The target is an FHA domain-containing protein from Phycisphaerae, and the sequence may represent just one domain of it. The binder is a nanobody of 126 residues.

Target sequence: MSYWLVMKTADAGERPFPISKERTVIGRGPRSDLRIAMPTVAQRHCELILRKDELQLTDLGSDEGTLRNGHRVEHAKLGHSDQLTVGPITFEVRVTRESPGALPELKTGRKASPDPTP

Starting nanobody: QVQLQESGGGLVQAGGSLRLSCAASGSISSNNITGWYRQAPGKEREFVAGIDTDGSTNYADSVKGRFTISRDNAKNTVYLQMNSLKPEDTAVYYCAVNQQGILLWPGDSEEWYDYWGQGTQVTVSS

The predicted pose of the binder on its target:
């Protein structure tokens, strides 16, 4: 299983961020793995823990909170098509299988499509 | 649209210093990340240094301690102070902007940057 956070851009484009580490810290600070350089994002805002077959989200004490599908959470599991909001940024979680035909929207790498995984 | 203009390149003797400027115009984001890249003849373009609007910086190992990146947010200008220059620093230097302010660390991949300047030549003679 491969996990991605896909960010929508203003141009109706997408930018994918692969989640390949066991632990990914999301925040504004320089020690964050996914850095969001925006003032409403905490230095260490939330983290993702990648277990074998699940992605776990934990808020790290942010003032604005971490949203899953529009709802504030302290801890949650993230699945395919869930939305993760950190500050003003919303990511779509995408889960793909490791097979030759399973990653159509990641084949270019330059500009992620907003389309869901087929 | 963002336009980037590098300046301050030139010819300098080894051990000398240069200061590069990258002036941004247009609709630049208040949360941008700005980086400097360089490309020597026959080589791939490589990351040199980056800075966000909060002043947090990162550097390639090859330039740490010699180069300093800084910014003037009021002028939308980023600077690269290059000290103790070596012939291996000879390259075309480009500034680039990540408009969203979002990237995976270490942030040295060109794909994270949306706008690029035309480049300024730095030549360090031995």
């Amino acid at each position: 299983m491969s996990y991605w956070l896909v960010m929508k851009t203003a141009d109706a484009g997408e930018r994918p961020f692969p989640i390949s580490k066991e632990r990914t810290v999301i925040g504004r600070g320089p020690r964050s793995d996914l850095r969001i350089a925006m003032p409403t994002v905490a230095q260490r805002h939330c983290e993702l823990i990648l277990r074998k077959d699940e992605l776990q989200l934990t808020d790290l004490g942010s003032d604005e909170g971490t949203l899953r599908n529009g709802h504030r959470v302290e801890h949650a599991k993230l699945g395919h098509s869930d939305q993760l909001t950190v500050g003003p940024i919303t990511f779509e979680v995408r889960v793909t299988r490791e097979s030759p035909g399973a990653l159509p929207e990641l084949k270019t790498g330059r500009k992620a499509s907003p389309d869901p995984t087929p | 649209q963002v336009q980037l203009q590098e300046s301050g390149g030139g010819l300098v003797q080894a051990g000398g210093s240069l200061r590069l400027s990258c002036a941004a115009s247009g609709s630049i984001s208040s949360n941008n990340i700005t980086g400097w890249y360089r490309q020597a003849p026959g080589k791939e373009r490589e990351f040199v240094a980056g800075i966000d609007t909060d002043g947090s910086t990162n550097y390639a190992d090859s330039v740490k301690g010699r180069f300093t990146i800084s910014r003037d947010n009021a002028k939308n200008t980023v600077y690269l102070q290059m000290n103790s220059l070596k012939p291996e620093d000879t390259a075309v230097y480009y500034c680039a902007v990540n408009q969203q302010g979002i990237l995976l660390w270490p942030g040295d991949s060109e794909e994270w940057y949306d706008y690029w300047g035309q480049g300024t030549q730095v030549t360090v003679s031995s």

The site centers on target residues Asp33 to Met38, flanked by the hydrophobic Met7, Phe17 and Ile89 and the charged Arg15 and Arg28. The nanobody's CDR3 runs along this stretch, making backbone hydrogen bonds, while CDR1 and CDR2 touch nearby side chains. Numbering is sequential along each chain, with no antibody scheme applied.

All structures and outcomes here are computed, and none has been measured. Each design is built on, and compared with, the best design so far.

## Design 1: position 101

Binder Gly101, in CDR3, shares a backbone hydrogen bond with target Ala37. Does changing glycine 101 to tryptophan damage the interface?

Yes, predicted binding suffers badly, and no reliable bound arrangement emerges. There is probably too little room for a large ring where the backbones meet. Glycine stays.

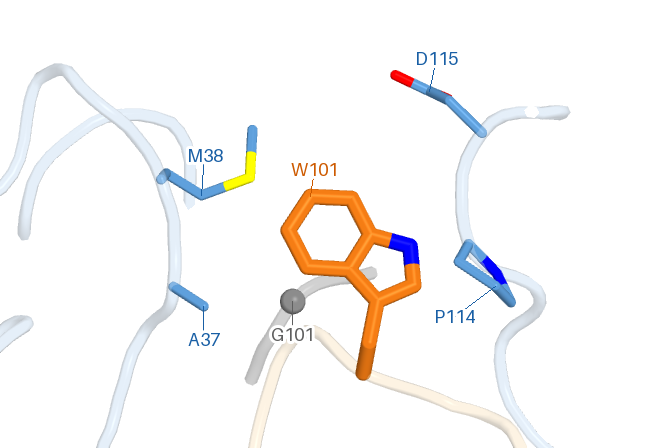
Glycine 101 to tryptophan near target Ala37 and Met38, with the old side chain gray, the new one orange and target residues blue. The close-ups each come from a single predicted structure, whose polar contacts are dashed; only those that persist from model to model count as bonds in the text.

## Design 2: position 102

Binder Ile102, in CDR3, nestles against target Met7, Phe17, Ile36, Met38 and Ile89. Is isoleucine 102 to valine better, worse or a tie?

Better, by prediction, so valine is carried forward. It trades Met38 for Phe91 and keeps the other contacts, although binder Asp54 loses its salt bridge to target Arg28. The shorter side chain may seat more comfortably in this hydrophobic patch.

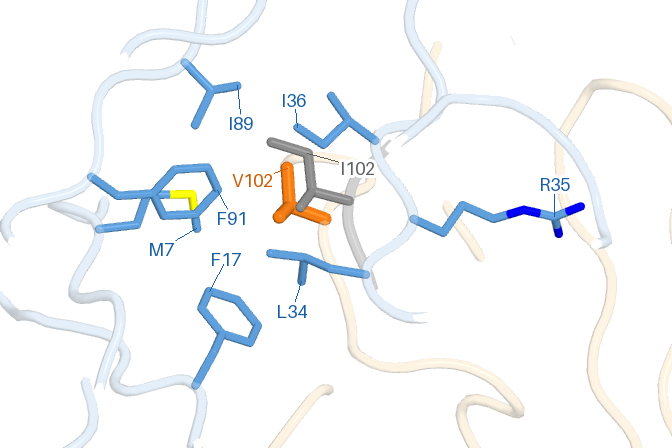
Isoleucine 102 to valine, with target Met7, Phe17, Ile36, Ile89 and Phe91.

## Design 3: position 52

Binder Asp52, in CDR2, forms a salt bridge with target Arg35. If the budget covers only improvements, does aspartate 52 to glutamate qualify?

It doesn't; predicted binding is flat, and aspartate stays. Glutamate keeps the bridge and reaches target Ala37, while binder Trp116 leaves target Pro114. The same charge seems to do much the same job here.

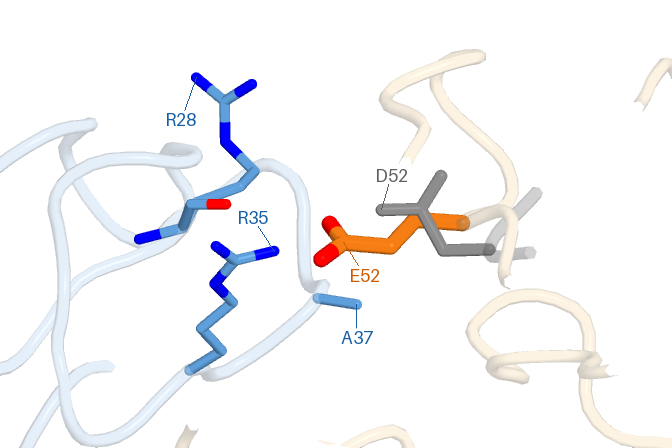
Aspartate 52 to glutamate, with target Arg28, Arg35 and Ala37.

## Design 4: position 101

Binder Gly101 bonds to the backbone of target Ala37. What happens to binding on changing glycine 101 to leucine?

Predicted binding falls sharply, with no dependable placement of the nanobody. Even a medium-sized side chain appears to crowd the paired backbones, so glycine remains.

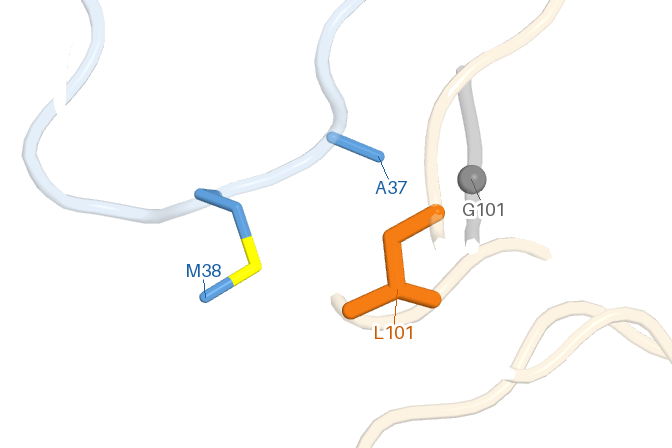
Glycine 101 to leucine, with target Ala37 and Met38.

## Design 5: position 103

Binder Leu103, in CDR3, makes a backbone hydrogen bond with target Arg35. Would the nanobody bind better or worse after leucine 103 to lysine?

Worse, in the model, and leucine is retained. The backbone bond survives, so the contacts don't explain the drop. A positive charge beside Arg35 may be unfavorable.

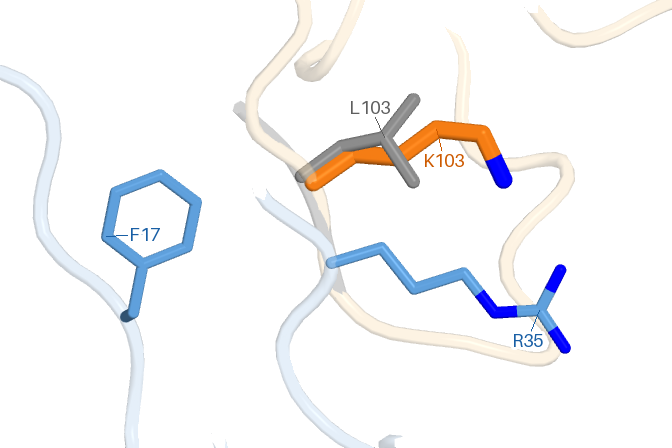
Leucine 103 to lysine, with target Phe17 and Arg35.

## Design 6: position 114

Binder Asp114, in CDR3, forms a salt bridge with target Arg15. Does aspartate 114 to tyrosine harm the interface?

Yes, binding is expected to suffer severely, and the complex can no longer be modelled with confidence. Arg15 may miss its acidic partner, or the ring may disturb the loop. Aspartate stays.

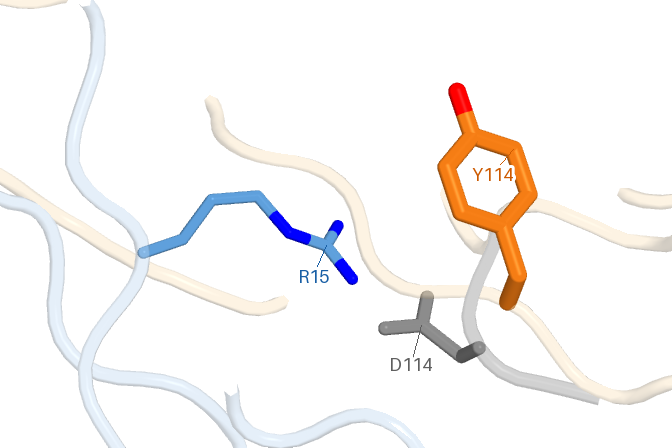
Aspartate 114 to tyrosine, laid onto the earlier design's pose, with target Arg15.

## Design 7: position 100

Binder Gln100, in CDR3, touches target Met7 and hydrogen-bonds to the backbone of target Lys8. Should glutamine 100 to isoleucine be tagged better, worse or a tie?

Better, according to the prediction, and isoleucine is adopted. It lies against target Met7 and Thr9, and binder Asp54 regains its bridge to target Arg28. Hydrophobic contact with methionine plausibly outweighs the lost hydrogen bond.

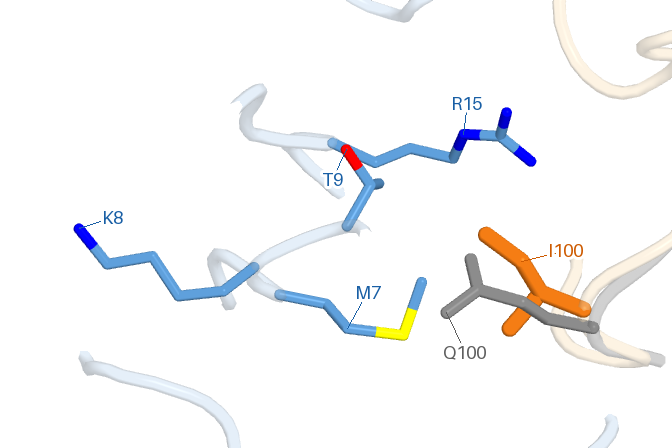
Glutamine 100 to isoleucine, with target Met7, Lys8, Thr9 and Arg15.

## Design 8: position 111

The backbone of binder Glu111, in CDR3, hydrogen-bonds to target Arg110. Does glutamate 111 to aspartate qualify as an improvement?

It doesn't; computed binding is level, and glutamate stays. The bond persists, presumably because side-chain length matters little to a backbone contact. Elsewhere, binder Ile33 gains contact with target Arg35, while binder Trp105 stops packing against target Asp33.

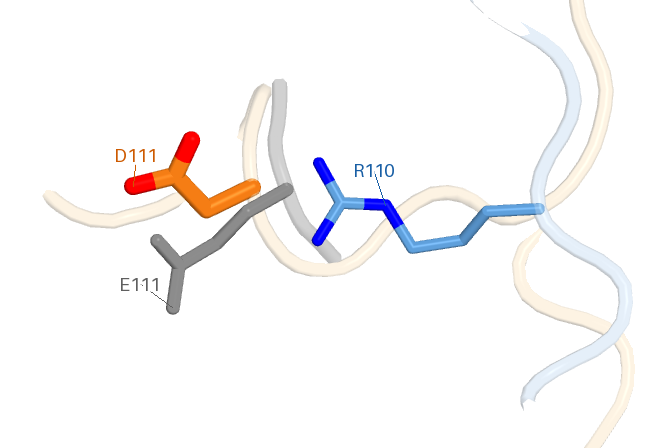
Glutamate 111 to aspartate, with target Arg110.

## Design 9: position 54

Binder Asp54, in CDR2, has a salt bridge with target Arg28. What happens to binding with aspartate 54 to threonine?

Predicted binding stays put, so aspartate is kept. Threonine only grazes Arg28, and binder Asp52 picks up contact with target Ala37. The bridge seems to contribute little, which fits its disappearance in the valine design.

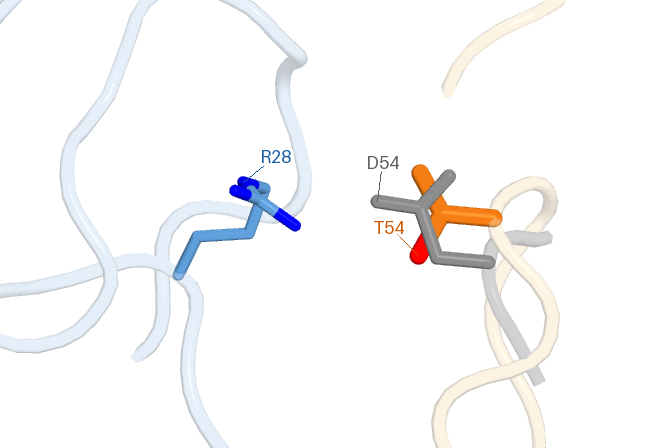
Aspartate 54 to threonine, with target Arg28.

## Design 10: position 52

Binder Asp52 is still paired with target Arg35. Is binding better or worse after aspartate 52 to asparagine?

Better, as modelled, and asparagine joins the best design so far. It gives up the salt bridge but hydrogen-bonds to the backbone of target Arg28 and touches Ala37. Binder Asn58 now bonds to target Arg35 and the Pro30 backbone, and binder Ile33 rests against Arg35. The likely advantage is that an amide can donate a hydrogen bond to a backbone carbonyl, which a carboxylate cannot.

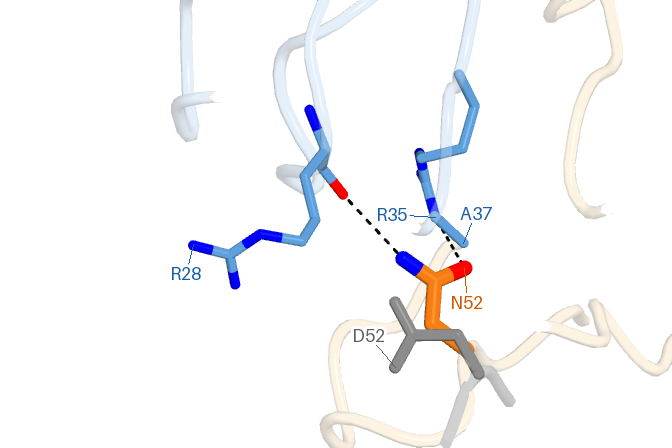
Aspartate 52 to asparagine, with target Arg28, Arg35 and Ala37.

## Design 11: position 57

Binder Thr57, in CDR2, only brushes target Pro30. Does threonine 57 to alanine damage the interface?

No, it is predicted to benefit binding, and alanine is carried forward. Contact with Pro30 remains marginal, so the contacts offer no explanation for the gain.

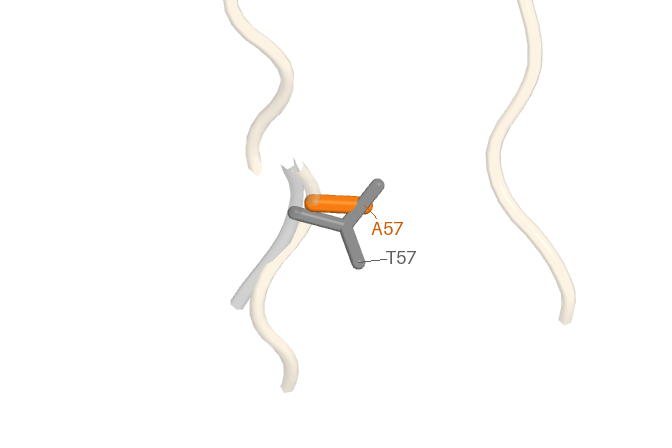
Threonine 57 to alanine, with no target residue close enough to draw.

## Design 12: positions 58 and 105

Binder Asn58, in CDR2, rests on target Pro30. Binder Trp105, in CDR3, lies against target Asp33 and shares a backbone hydrogen bond with it. Is asparagine 58 to aspartate together with tryptophan 105 to glutamine better, worse or a tie?

Better, by prediction, and both substitutions are kept. Asp58 forms a salt bridge with target Arg35. Gln105 preserves the Asp33 bond and adds hydrogen bonds to Arg35 and the backbone of target Ser32. At target Arg15, binder Asp108 replaces Asp114 as the salt-bridge partner, while binder Trp112 shifts from target Phe17 to Pro16. Polar partners around Arg35 plausibly help, but neither substitution can be credited alone.

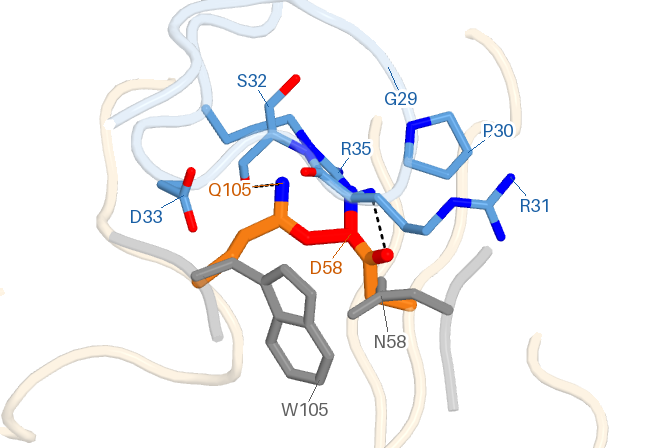
Asparagine 58 to aspartate and tryptophan 105 to glutamine, with target Pro30, Ser32, Asp33 and Arg35.

## Design 13: positions 101 and 109

Binder Gly101 holds the backbone of target Ala37, while binder Ser109, also in CDR3, has no consistent target contact. Does glycine 101 to glutamine with serine 109 to glycine earn a place in a budget reserved for improvements?

It doesn't; predicted binding drops steeply, with no trustworthy bound structure, and neither is kept. The tryptophan and leucine designs make position 101 the likelier cause, though this pair cannot separate the effects.

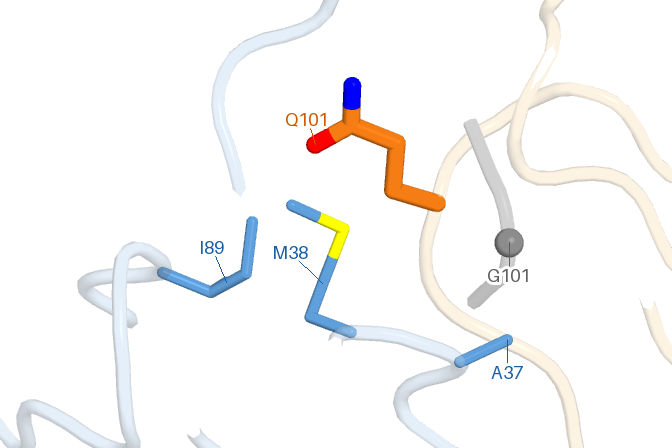
Glycine 101 to glutamine, with target Ala37, Met38 and Ile89.

## Design 14: position 112

Binder Trp112, in CDR3, lies against target Arg15 and Pro16. What does tryptophan 112 to phenylalanine do to binding?

Predicted binding decreases, so tryptophan stays. Phenylalanine touches Arg15 and bonds to it through its own backbone, but exchanges Pro16 for Phe17. Binder Asp108 loses its Arg15 bridge, and binder Gln105 its bond to target Ser32. The larger ring may hold the loop in a more favorable position.

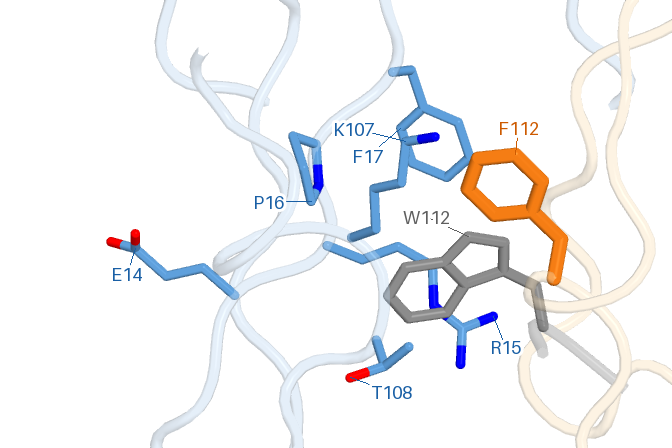
Tryptophan 112 to phenylalanine, with target Arg15, Pro16 and Phe17.

## Design 15: position 52

Binder Asn52 now hydrogen-bonds to target Arg35 and the Arg28 backbone, and touches Ala37. Would binding be better or worse after asparagine 52 to glutamate?

Much worse, the model suggests, and asparagine remains. Glutamate bridges to Arg35 and bonds to the backbone of target Gly29, but binder Gln105 lets go of Arg35 and binder Asp108 of target Arg15. Glutamate earlier tied with aspartate, but here it replaces the preferred amide. With binder Asp58 already serving Arg35, another acid may also compete with its neighbors.

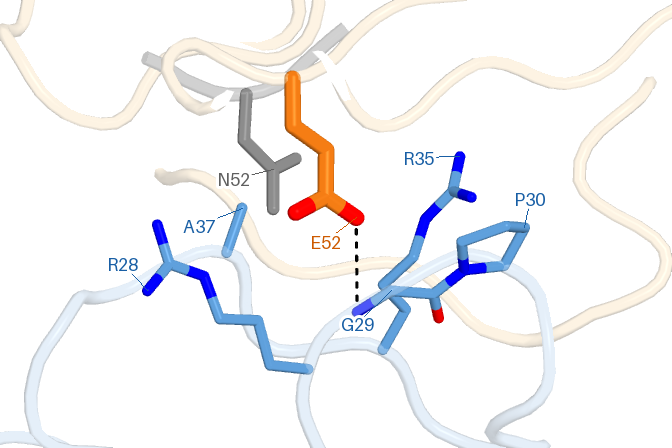
Asparagine 52 to glutamate, with target Arg28, Gly29, Arg35 and Ala37.

## Design 16: positions 101 and 109

Binder Gly101 pairs with the backbone of target Ala37, and binder Ser109 has no regular partner. Does glycine 101 to proline with serine 109 to asparagine damage the interface?

Yes, computed binding suffers greatly, and both are dropped. Pro101 keeps the backbone bond and touches target Ala37 and Met38, while Asn109 finds no lasting contact. Binder Ile33 loses contact with target Arg35, and binder Gln105 loses its hydrogen bond there. Proline may crowd or distort the loop, though its effect is not isolated.

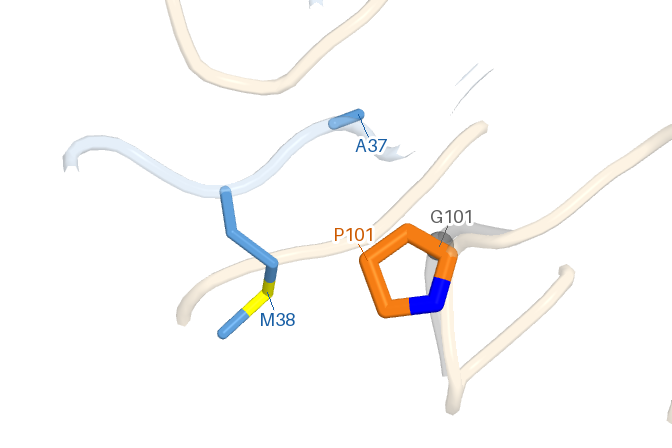
Glycine 101 to proline, with target Ala37 and Met38.

## Design 17: position 52

Binder Asn52 links target Arg35 and the Arg28 backbone, beside Ala37. Is asparagine 52 to tyrosine better, worse or a tie?

Far worse, by prediction, so asparagine stays. Tyrosine leans on Arg35 without asparagine's hydrogen bonds. Binder Ser56 gains a bond to Arg35, but binder Asp54 loses its Arg28 bridge and binder Gln105 its bond to target Ser32. The ring is probably too bulky for this polar network.

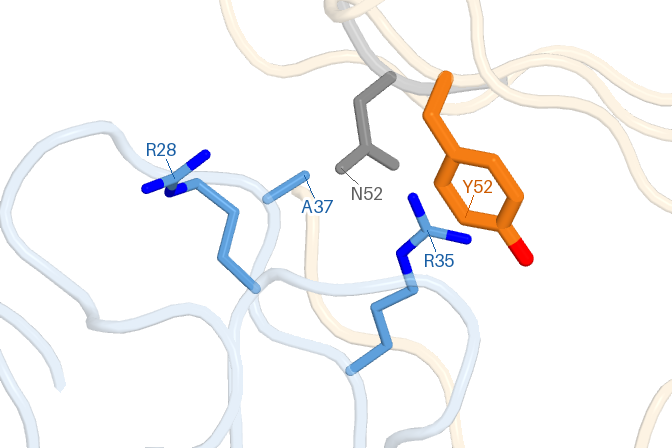
Asparagine 52 to tyrosine, with target Arg28, Arg35 and Ala37.

## Design 18: position 112

Binder Trp112 covers target Arg15 and Pro16. With funds only for improvements, does tryptophan 112 to tyrosine qualify?

It doesn't; predicted binding goes down, and tryptophan is retained. Tyrosine moves onto target Phe17, and binder Gln105 loses its hydrogen bonds to target Ser32 and Arg35. As with phenylalanine, a smaller ring seems to let CDR3 shift.

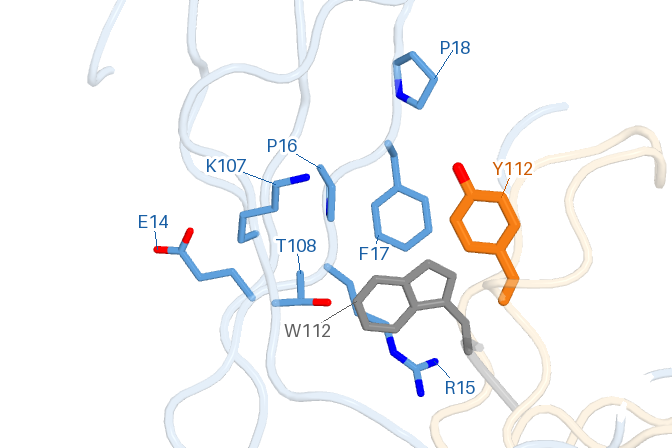
Tryptophan 112 to tyrosine, with target Arg15, Pro16 and Phe17.

## What this target wants

The best design overall is design 12, which carries Asn52, Ala57, Asp58, Ile100, Val102 and Gln105. It is predicted to bind far better than the starting nanobody, with a confidently modelled interface.

Final nanobody: QVQLQESGGGLVQAGGSLRLSCAASGSISSNNITGWYRQAPGKEREFVAGINTDGSADYADSVKGRFTISRDNAKNTVYLQMNSLKPEDTAVYYCAVNQIGVLLQPGDSEEWYDYWGQGTQVTVSS

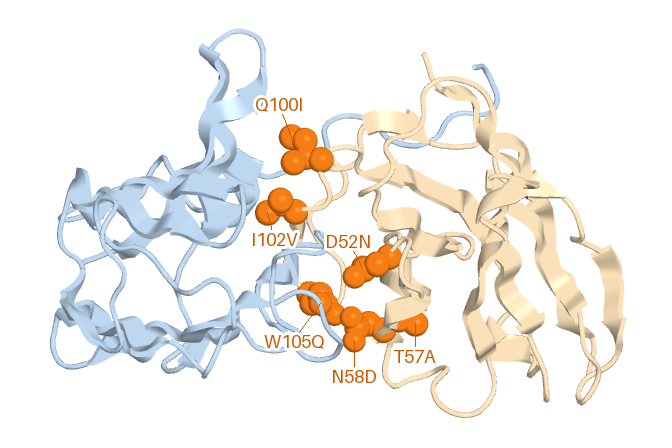
The whole final complex, with the target pale blue, the binder pale orange and side chains that differ from the start as orange spheres.

The predictions favor a CDR3 whose positions 101, 103 and 105 pair backbone to backbone with target Ala37, Arg35 and Asp33, with glycine at 101. Hydrophobic side chains belong alongside: isoleucine at 100 against target Met7, and valine at 102 among target Met7, Phe17, Ile36 and Ile89. Binder Leu104 also touches Phe17, but was never varied.

Around target Arg35, they favor a small amide at binder position 52, plus Asp58 and Gln105, which were tested only together. Near target Arg15, they favor tryptophan at 112 and an acidic partner, supplied by binder Asp108 or Asp114. Alanine is preferred at 57 for unclear reasons, while 54 and 111 tolerate the substitutions tried.

The predictions argue against any side chain at binder position 101, lysine at 103, smaller rings at 112, tyrosine at 114, and tyrosine or glutamate in place of Asn52.